Researcher: The target is a DUF5776 domain-containing protein from Levilactobacillus brevis. Its site is mostly strands and loops, with aromatic and aliphatic side chains among arginines and lysines.

Target sequence: MVSHGHSSPKYVMAKGALNRYQTVNLDKKNRHYQRKQRAIFKVSYTDYSRNTSNRLTGVKRYKVAGGYISGNPRLVTNLYYQGRPHSRQVRVIARSGIRGYQHQNLTGRSYKIPKGKVLKIRRIIVRNGLVNRYQLTNGHYITANKTFVKTK

Starting binder, a helical minibinder of 94 residues: MSKLQKFIAELMSLAKRLEKADDEEEIENSLDDIFMTIDELEAYLKAIGASSDDKKFAKSLDKAEEELNGLDLLDKKNIKKFLKEFRKILKKKQ

Computed backbone of the complex, before any changes:
């Protein structure tokens, strides 16, 4: 059973170099994204390759603007968790750190939090079915974007 | 103010935030909020059985957002082009 028990991710980001292809079979490249570029894609739907006669379900792909990209979790990652994490701690993984913000919409006064810092979560905030913010125990708010913070 | 007009005001505020964003985190936070707000607007319009005209408006916003897909978001030219089209769509409905 594939895909029916999961919603497609809404937004994915390339973890390194990535190609976009004309077809779901990833057989005709139409754009290349270099490792140093942060490419973010809105996923229209999840699809599967059709060019393997020996496979029953095909290999996962994401339909994006202008074509298809790999659905391989080694090549792309969801920007946000779709289920609530059990951990009440996150580690800052972004090289430049993150900011803690006064307001939930990540506005107002802010301060820097360096890479490596472990933060305690008071509240997990869900928007559109995605864990997209955390409120810290000090009352400030941070992104829950998985490229910036990781549950511990 | 109608709920549709509240969405438009929020999207205009987010466009301003994106325009002022100076680093990777601020750009990504702003774009993510725009994307999520459009999704919420689409859900709202579906829930109220909105007119064909309102649905076309939301689809135009989604199409403008999709033009950023796969582009270098740190390249200010890409953000500037998006904001020009995005604001045009919003102002037409405002």
């Amino acid at each position: 059973m594939v895909s029916h028990g999961h919603s497609s991710p809404k937004y994915v980001m390339a973890k390194g170099a990535l190609n976009r292809y004309q077809t779901v079979n990833l057989d005709k490249k139409n754009r290349h994204y270099q490792r140093k570029q942060r490419a973010i894609f809105k996923v229209s739907y999840t699809d599967y390759s059709r060019n393997t006669s020996n496979r029953l379900t095909g290999v996962k792909r994401y339909k994006v603007a202008g074509g298809y990209i790999s659905g391989n979790p080694r090549l792309v990652t969801n920007l946000y968790y779709q289920g609530r994490p059990h951990s009440r701690q996150v580690r800052v993984i972004a090289r430049s750190g993150i900011r803690g913000y006064q307001h939930q919409n990540l506005t107002g006064r802010s301060y820097k939090i360096p890479k490596g810092k472990v933060l305690k979560i008071r509240r997990i905030i869900v928007r559109n079915g995605l864990v997209n913010r955390y409120q810290l125990t000090n009352g400030h708010y941070i992104t829950a974007n998985k490229t910036f913070v990781k549950t511990k | 103010m109608s709920k549709l007009q509240k969405f438009i005001a929020e999207l205009m505020s987010l466009a301003k935030r994106l325009e002022k964003a100076d680093d990777e985190e601020e750009i990504e936070n702003s774009l993510d909020d725009i994307f999520m707000t459009i999704d919420e607007l689409e859900a709202y319009l579906k829930a109220i059985g909105a007119s064909s005209d309102d649905k076309k408006f939301a689809k135009s916003l989604d199409k403008a957002e999709e033009e950023l897909n796969g582009l270098d978001l740190l390249d200010k030219k890409n953000i500037k082009k998006f904001l020009k089209e995005f604001r045009k769509i919003l102002k037409k409905k405002q």

Modeller: Every structure and outcome here is computed, with predictions rather than assays deciding how the mutants compare.

Researcher: Take E24G/E26D/L71F. Binder E24 only grazes target F148, E26 target R99 and Y101, and L71 target R38.

Modeller: It comes out far behind the start in the prediction, with no reliable pose. Glycine may destabilize helix 2, but no single swap can be blamed. The start remains the template, our best so far.

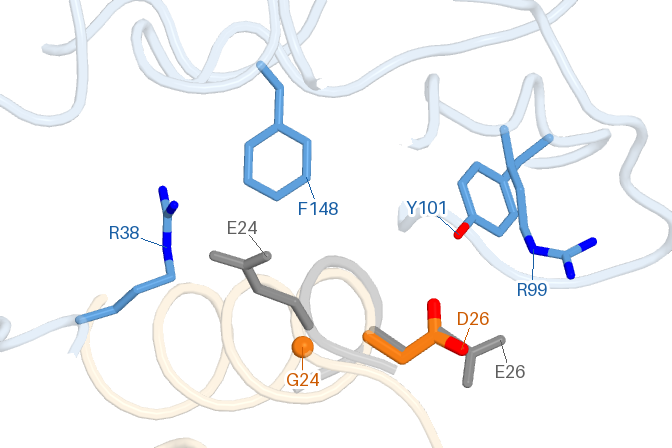
E26D and E24G laid onto the earlier pose near target R38, R99, Y101 and F148, with old side chains gray, new ones orange and target residues blue. These views use one predicted model apiece and draw its polar contacts as dashes; the discussion ignores those that don't recur across predictions.

Researcher: What about D32I? This helix 2 aspartate lies against target Y80 and hydrogen-bonds to it.

Modeller: That comes out far ahead and becomes the template. Isoleucine nestles against target Y11, L79 and Y80, a hydrophobic patch that probably suits it better than a charged group.

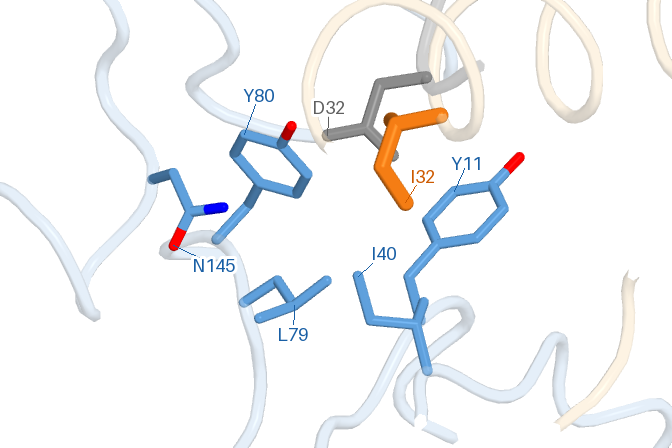
D32I beside target Y11, L79 and Y80.

Researcher: And F35Q, where the phenylalanine rests on target Y11 and K42?

Modeller: The prediction puts it far behind. Glutamine keeps only target Y11, which binder I32 stops touching. A polar amide seems a poor substitute for a nonpolar surface here.

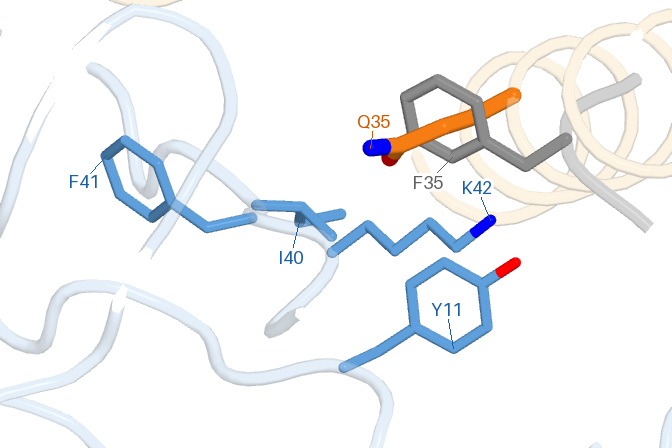
F35Q near target Y11 and K42.

Researcher: Consider E24M/I32F/E40L. Binder E24 and E40 form salt bridges with target R38 and R127 respectively, while I32 occupies the hydrophobic patch.

Modeller: It falls far behind, and its placement is uncertain. Lost charge pairing or crowding by phenylalanine could be responsible; their effects cannot be separated.

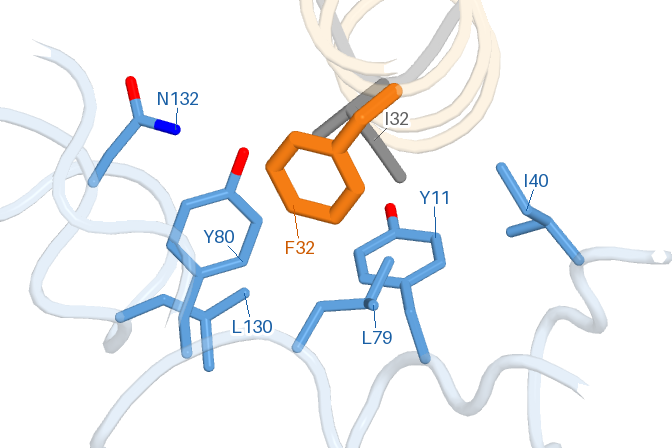
I32F among target Y11, I40, L79 and Y80.

Researcher: How does D23W/F35L/E65Y fare? Loop residue D23 brushes target R99, F35 touches target Y11 and K42, and E65 in helix 3 pairs with that lysine.

Modeller: It comes out ahead, and all three swaps enter the template. W23 lies against target R99 and K112, L35 keeps target Y11, and Y65 hydrogen-bonds to the backbone of target I40. Binder E42 now pairs with target K42, perhaps compensating for the lost glutamate. This mutant alone cannot show which swap helps.

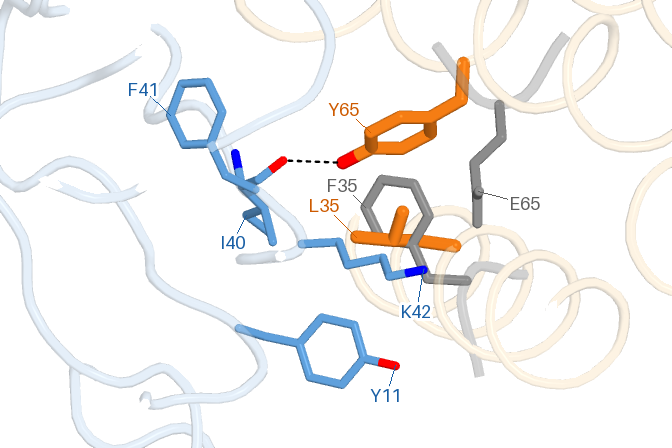
F35L and E65Y with target Y11, I40 and K42.

Researcher: What happens with E28I? The helix 2 glutamate leans on target I40.

Modeller: It comes out about level, so the template keeps E28. Isoleucine adds target M13 and F148, but losses elsewhere, including binder E66's salt bridge to target R20, may offset that packing.

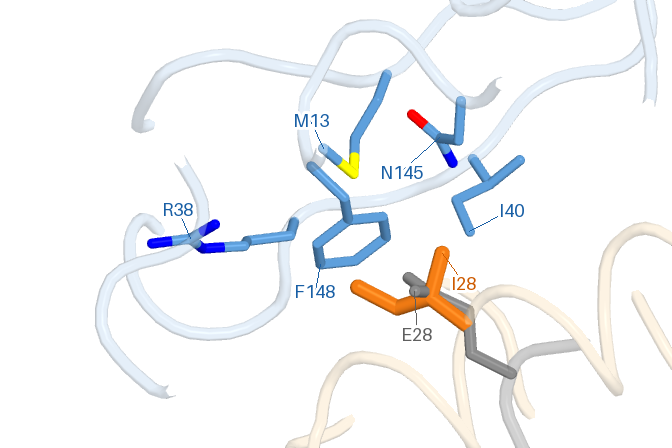
E28I beside target M13, I40 and F148.

Researcher: And L71D, at a loop leucine that just skims target R31 and Q37?

Modeller: That lands far behind. Aspartate still grazes target Q37, and the contacts do not explain the drop.

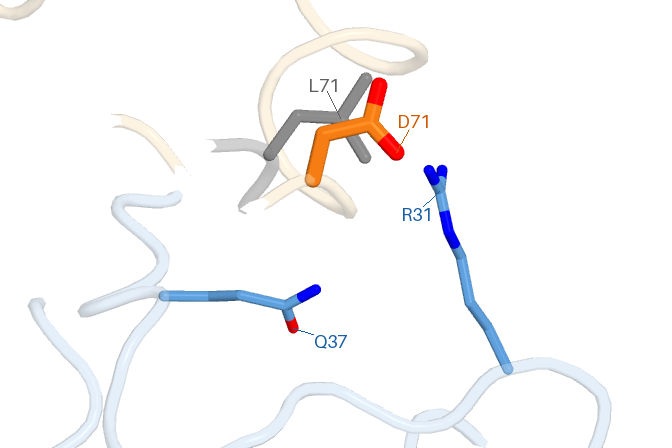
L71D near target R31 and Q37.

Researcher: N69Q is in the same loop. The asparagine touches target A39 and hydrogen-bonds to target I40's backbone, while its own backbone bonds to target R31.

Modeller: It comes out behind. Glutamine retains only the bond to target I40, and binder Y65 loses its bond there. The extra methylene probably disturbs a close fit.

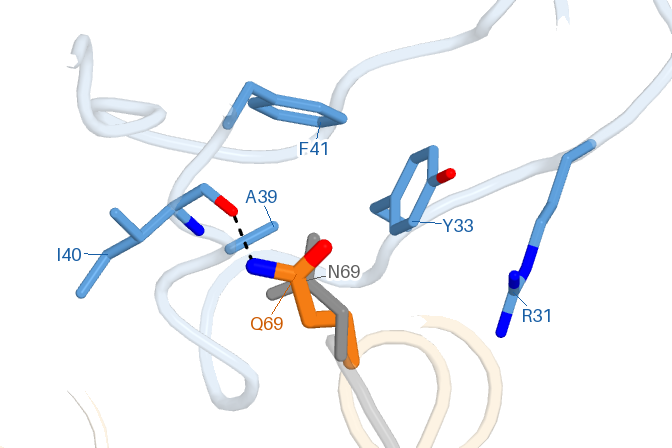
N69Q with target R31, A39 and I40.

Researcher: What of M36Q? This helix 2 methionine sits against target Y11 and R127.

Modeller: The mutant is far behind in the prediction. Glutamine keeps both neighbors and adds a hydrogen bond to target N132, while binder L35 loses target Y11. The new bond may not repay the cost of taking an amide out of water.

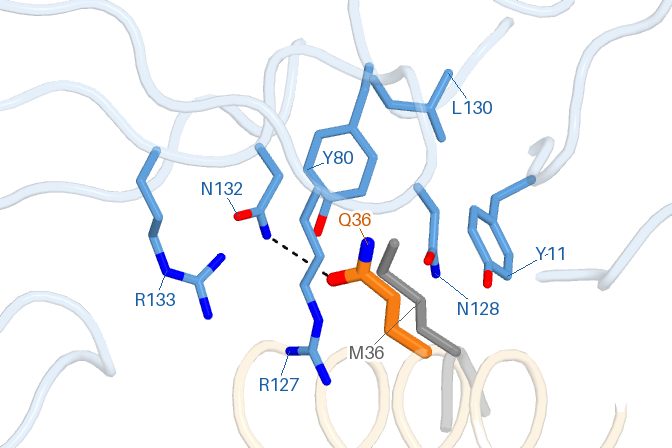
M36Q among target Y11, R127 and N132.

Researcher: And G70S? The loop glycine has only faint contact with target Y33, Q37 and A39.

Modeller: It comes out far behind. Serine's backbone bonds to target Q37, but binder N69 loses its bond to target R31. Glycine may permit a loop shape that serine disfavors.

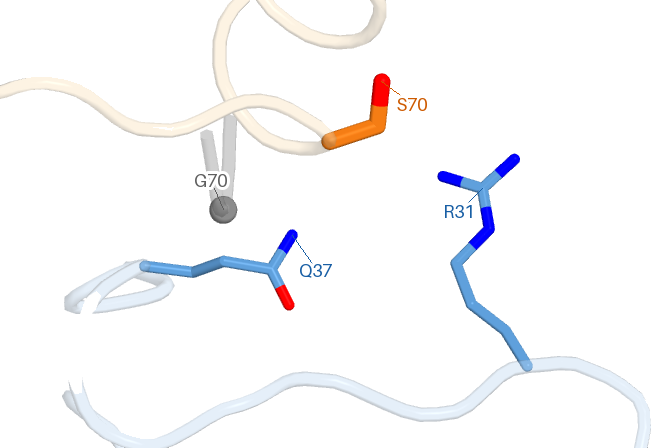
G70S near target R31 and Q37, with the old binder laid onto the new pose.

Researcher: How about N69H, replacing the asparagine that meets target R31, A39 and I40?

Modeller: The prediction places it far behind. Histidine keeps the bond to target I40 and reaches target Y33, but gives up the other partners. Binder Y65 and E66 also lose hydrogen bonds, suggesting that the ring displaces its neighbors.

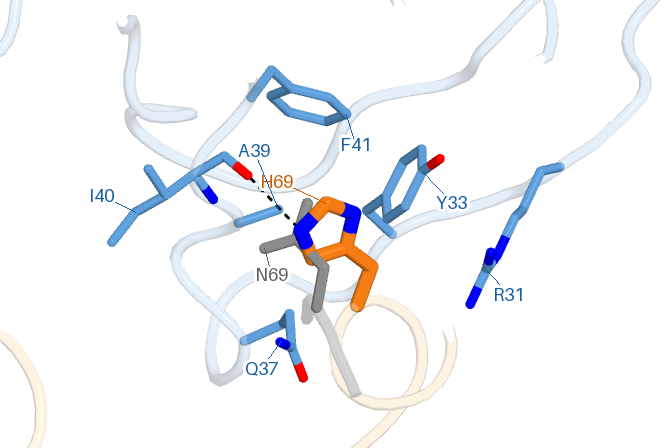
N69H beside target R31, Y33, A39 and I40.

Researcher: Take E25D/I32A/G70S. Binder E25 touches target I98 and Y101 and bonds to target R99's backbone. I32 contacts target I40, L79 and Y80, and G70 skims target Y33, Q37 and A39.

Modeller: Together they fall far behind. D25 shifts to target F148, A32 scarcely reaches its patch, and S70 meets target R31 and Y33. Shorter side chains may hurt, but G70S is very costly alone, so their share is unclear.

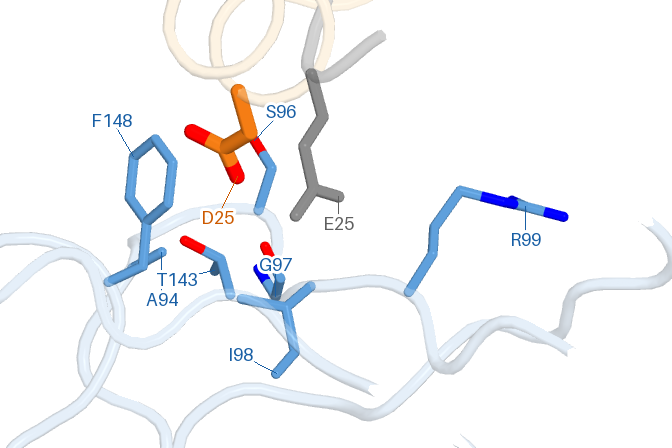
E25D near target I98, R99 and F148.

Researcher: And N29I, where the helix 2 asparagine rests on target L106?

Modeller: That comes out behind. Isoleucine contacts target T143 and F148 instead, and binder E25 loses its bond to target R99's backbone. The branched side chain may shift this end of the helix.

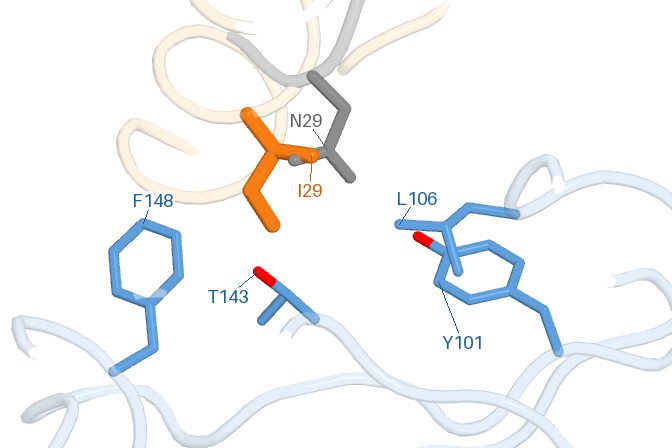
N29I with target L106, T143 and F148.

Researcher: What does W23D do? The tryptophan lies against target R99 and K112.

Modeller: It moves ahead in the prediction and becomes the template. The restored aspartate forms a salt bridge with target R99, so charge pairing seems more useful here than bulk. This also points to F35L, E65Y or both as the source of the earlier gain.

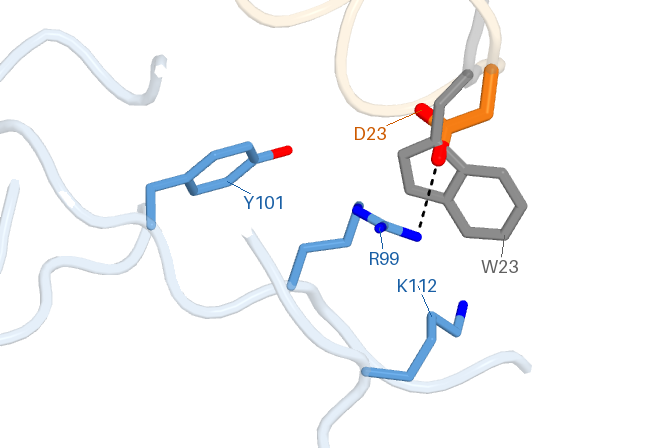
W23D beside target R99 and K112.

Researcher: And E67D, at a helix 3 glutamate that hardly reaches target R31?

Modeller: The two are about even, and the template keeps E67. Aspartate's contact is just as faint, which probably explains why shortening matters little.

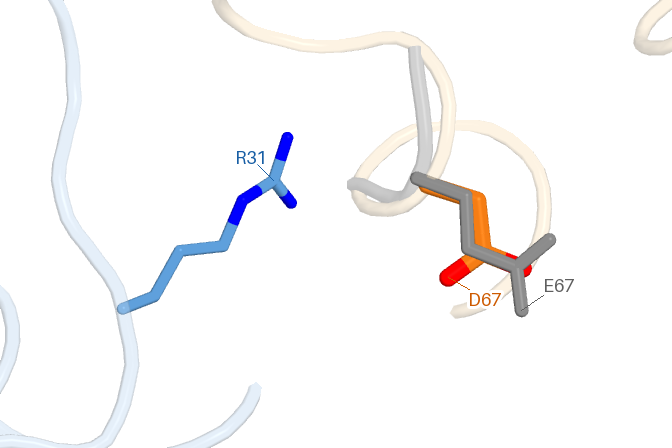
E67D near target R31.

Researcher: What about N69Y? The template's asparagine still engages target R31, A39 and I40.

Modeller: It comes out far behind. Tyrosine presses against target Y33, I40 and F41 and keeps the bond to I40's backbone. Like glutamine and histidine, it loses the target R31 bond and A39 contact, which added packing apparently cannot replace.

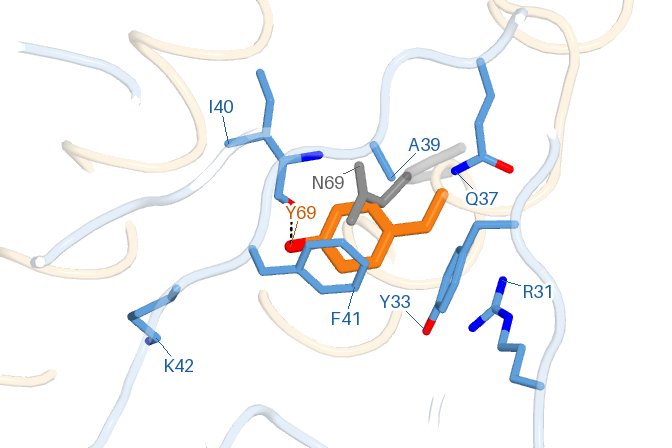
N69Y among target Y33, I40 and F41.

Researcher: Which design is best overall?

Modeller: The one carrying D32I/F35L/E65Y, which comes out far ahead of the start and has a confidently predicted interface.

Its sequence: MSKLQKFIAELMSLAKRLEKADDEEEIENSLIDILMTIDELEAYLKAIGASSDDKKFAKSLDKAYEELNGLDLLDKKNIKKFLKEFRKILKKKQ

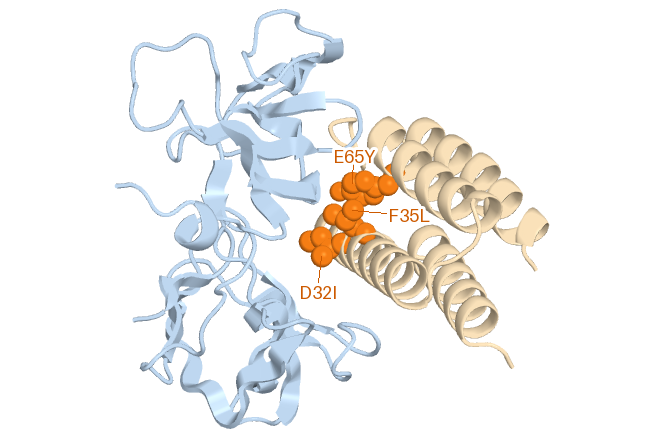
The final complex, with the target pale blue, the binder pale orange and side chains differing from the start as orange spheres.

Researcher: So what does this target want from a binder?

Modeller: The predictions favor a nonpolar center on helix 2: isoleucine at 32, leucine or phenylalanine at 35 and methionine at 36, covering target Y11, I40, L79 and Y80. Around it, they favor acidic side chains facing basic ones. Binder D23 pairs with target R99, D33 and E40 with target R127, D39, E42 and D62 with target K42, and E66 with target R20 and R31, though most of these pairs are not tested individually.

Binder Y65 and N69 hold the backbone of target I40, and the loop does best with a compact asparagine at 69, glycine at 70 and leucine at 71. The predictions argue against aspartate at 32 or 71, glutamine at 35 or 36, isoleucine at 29, and larger residues at 69 or 70, even when they make new contacts.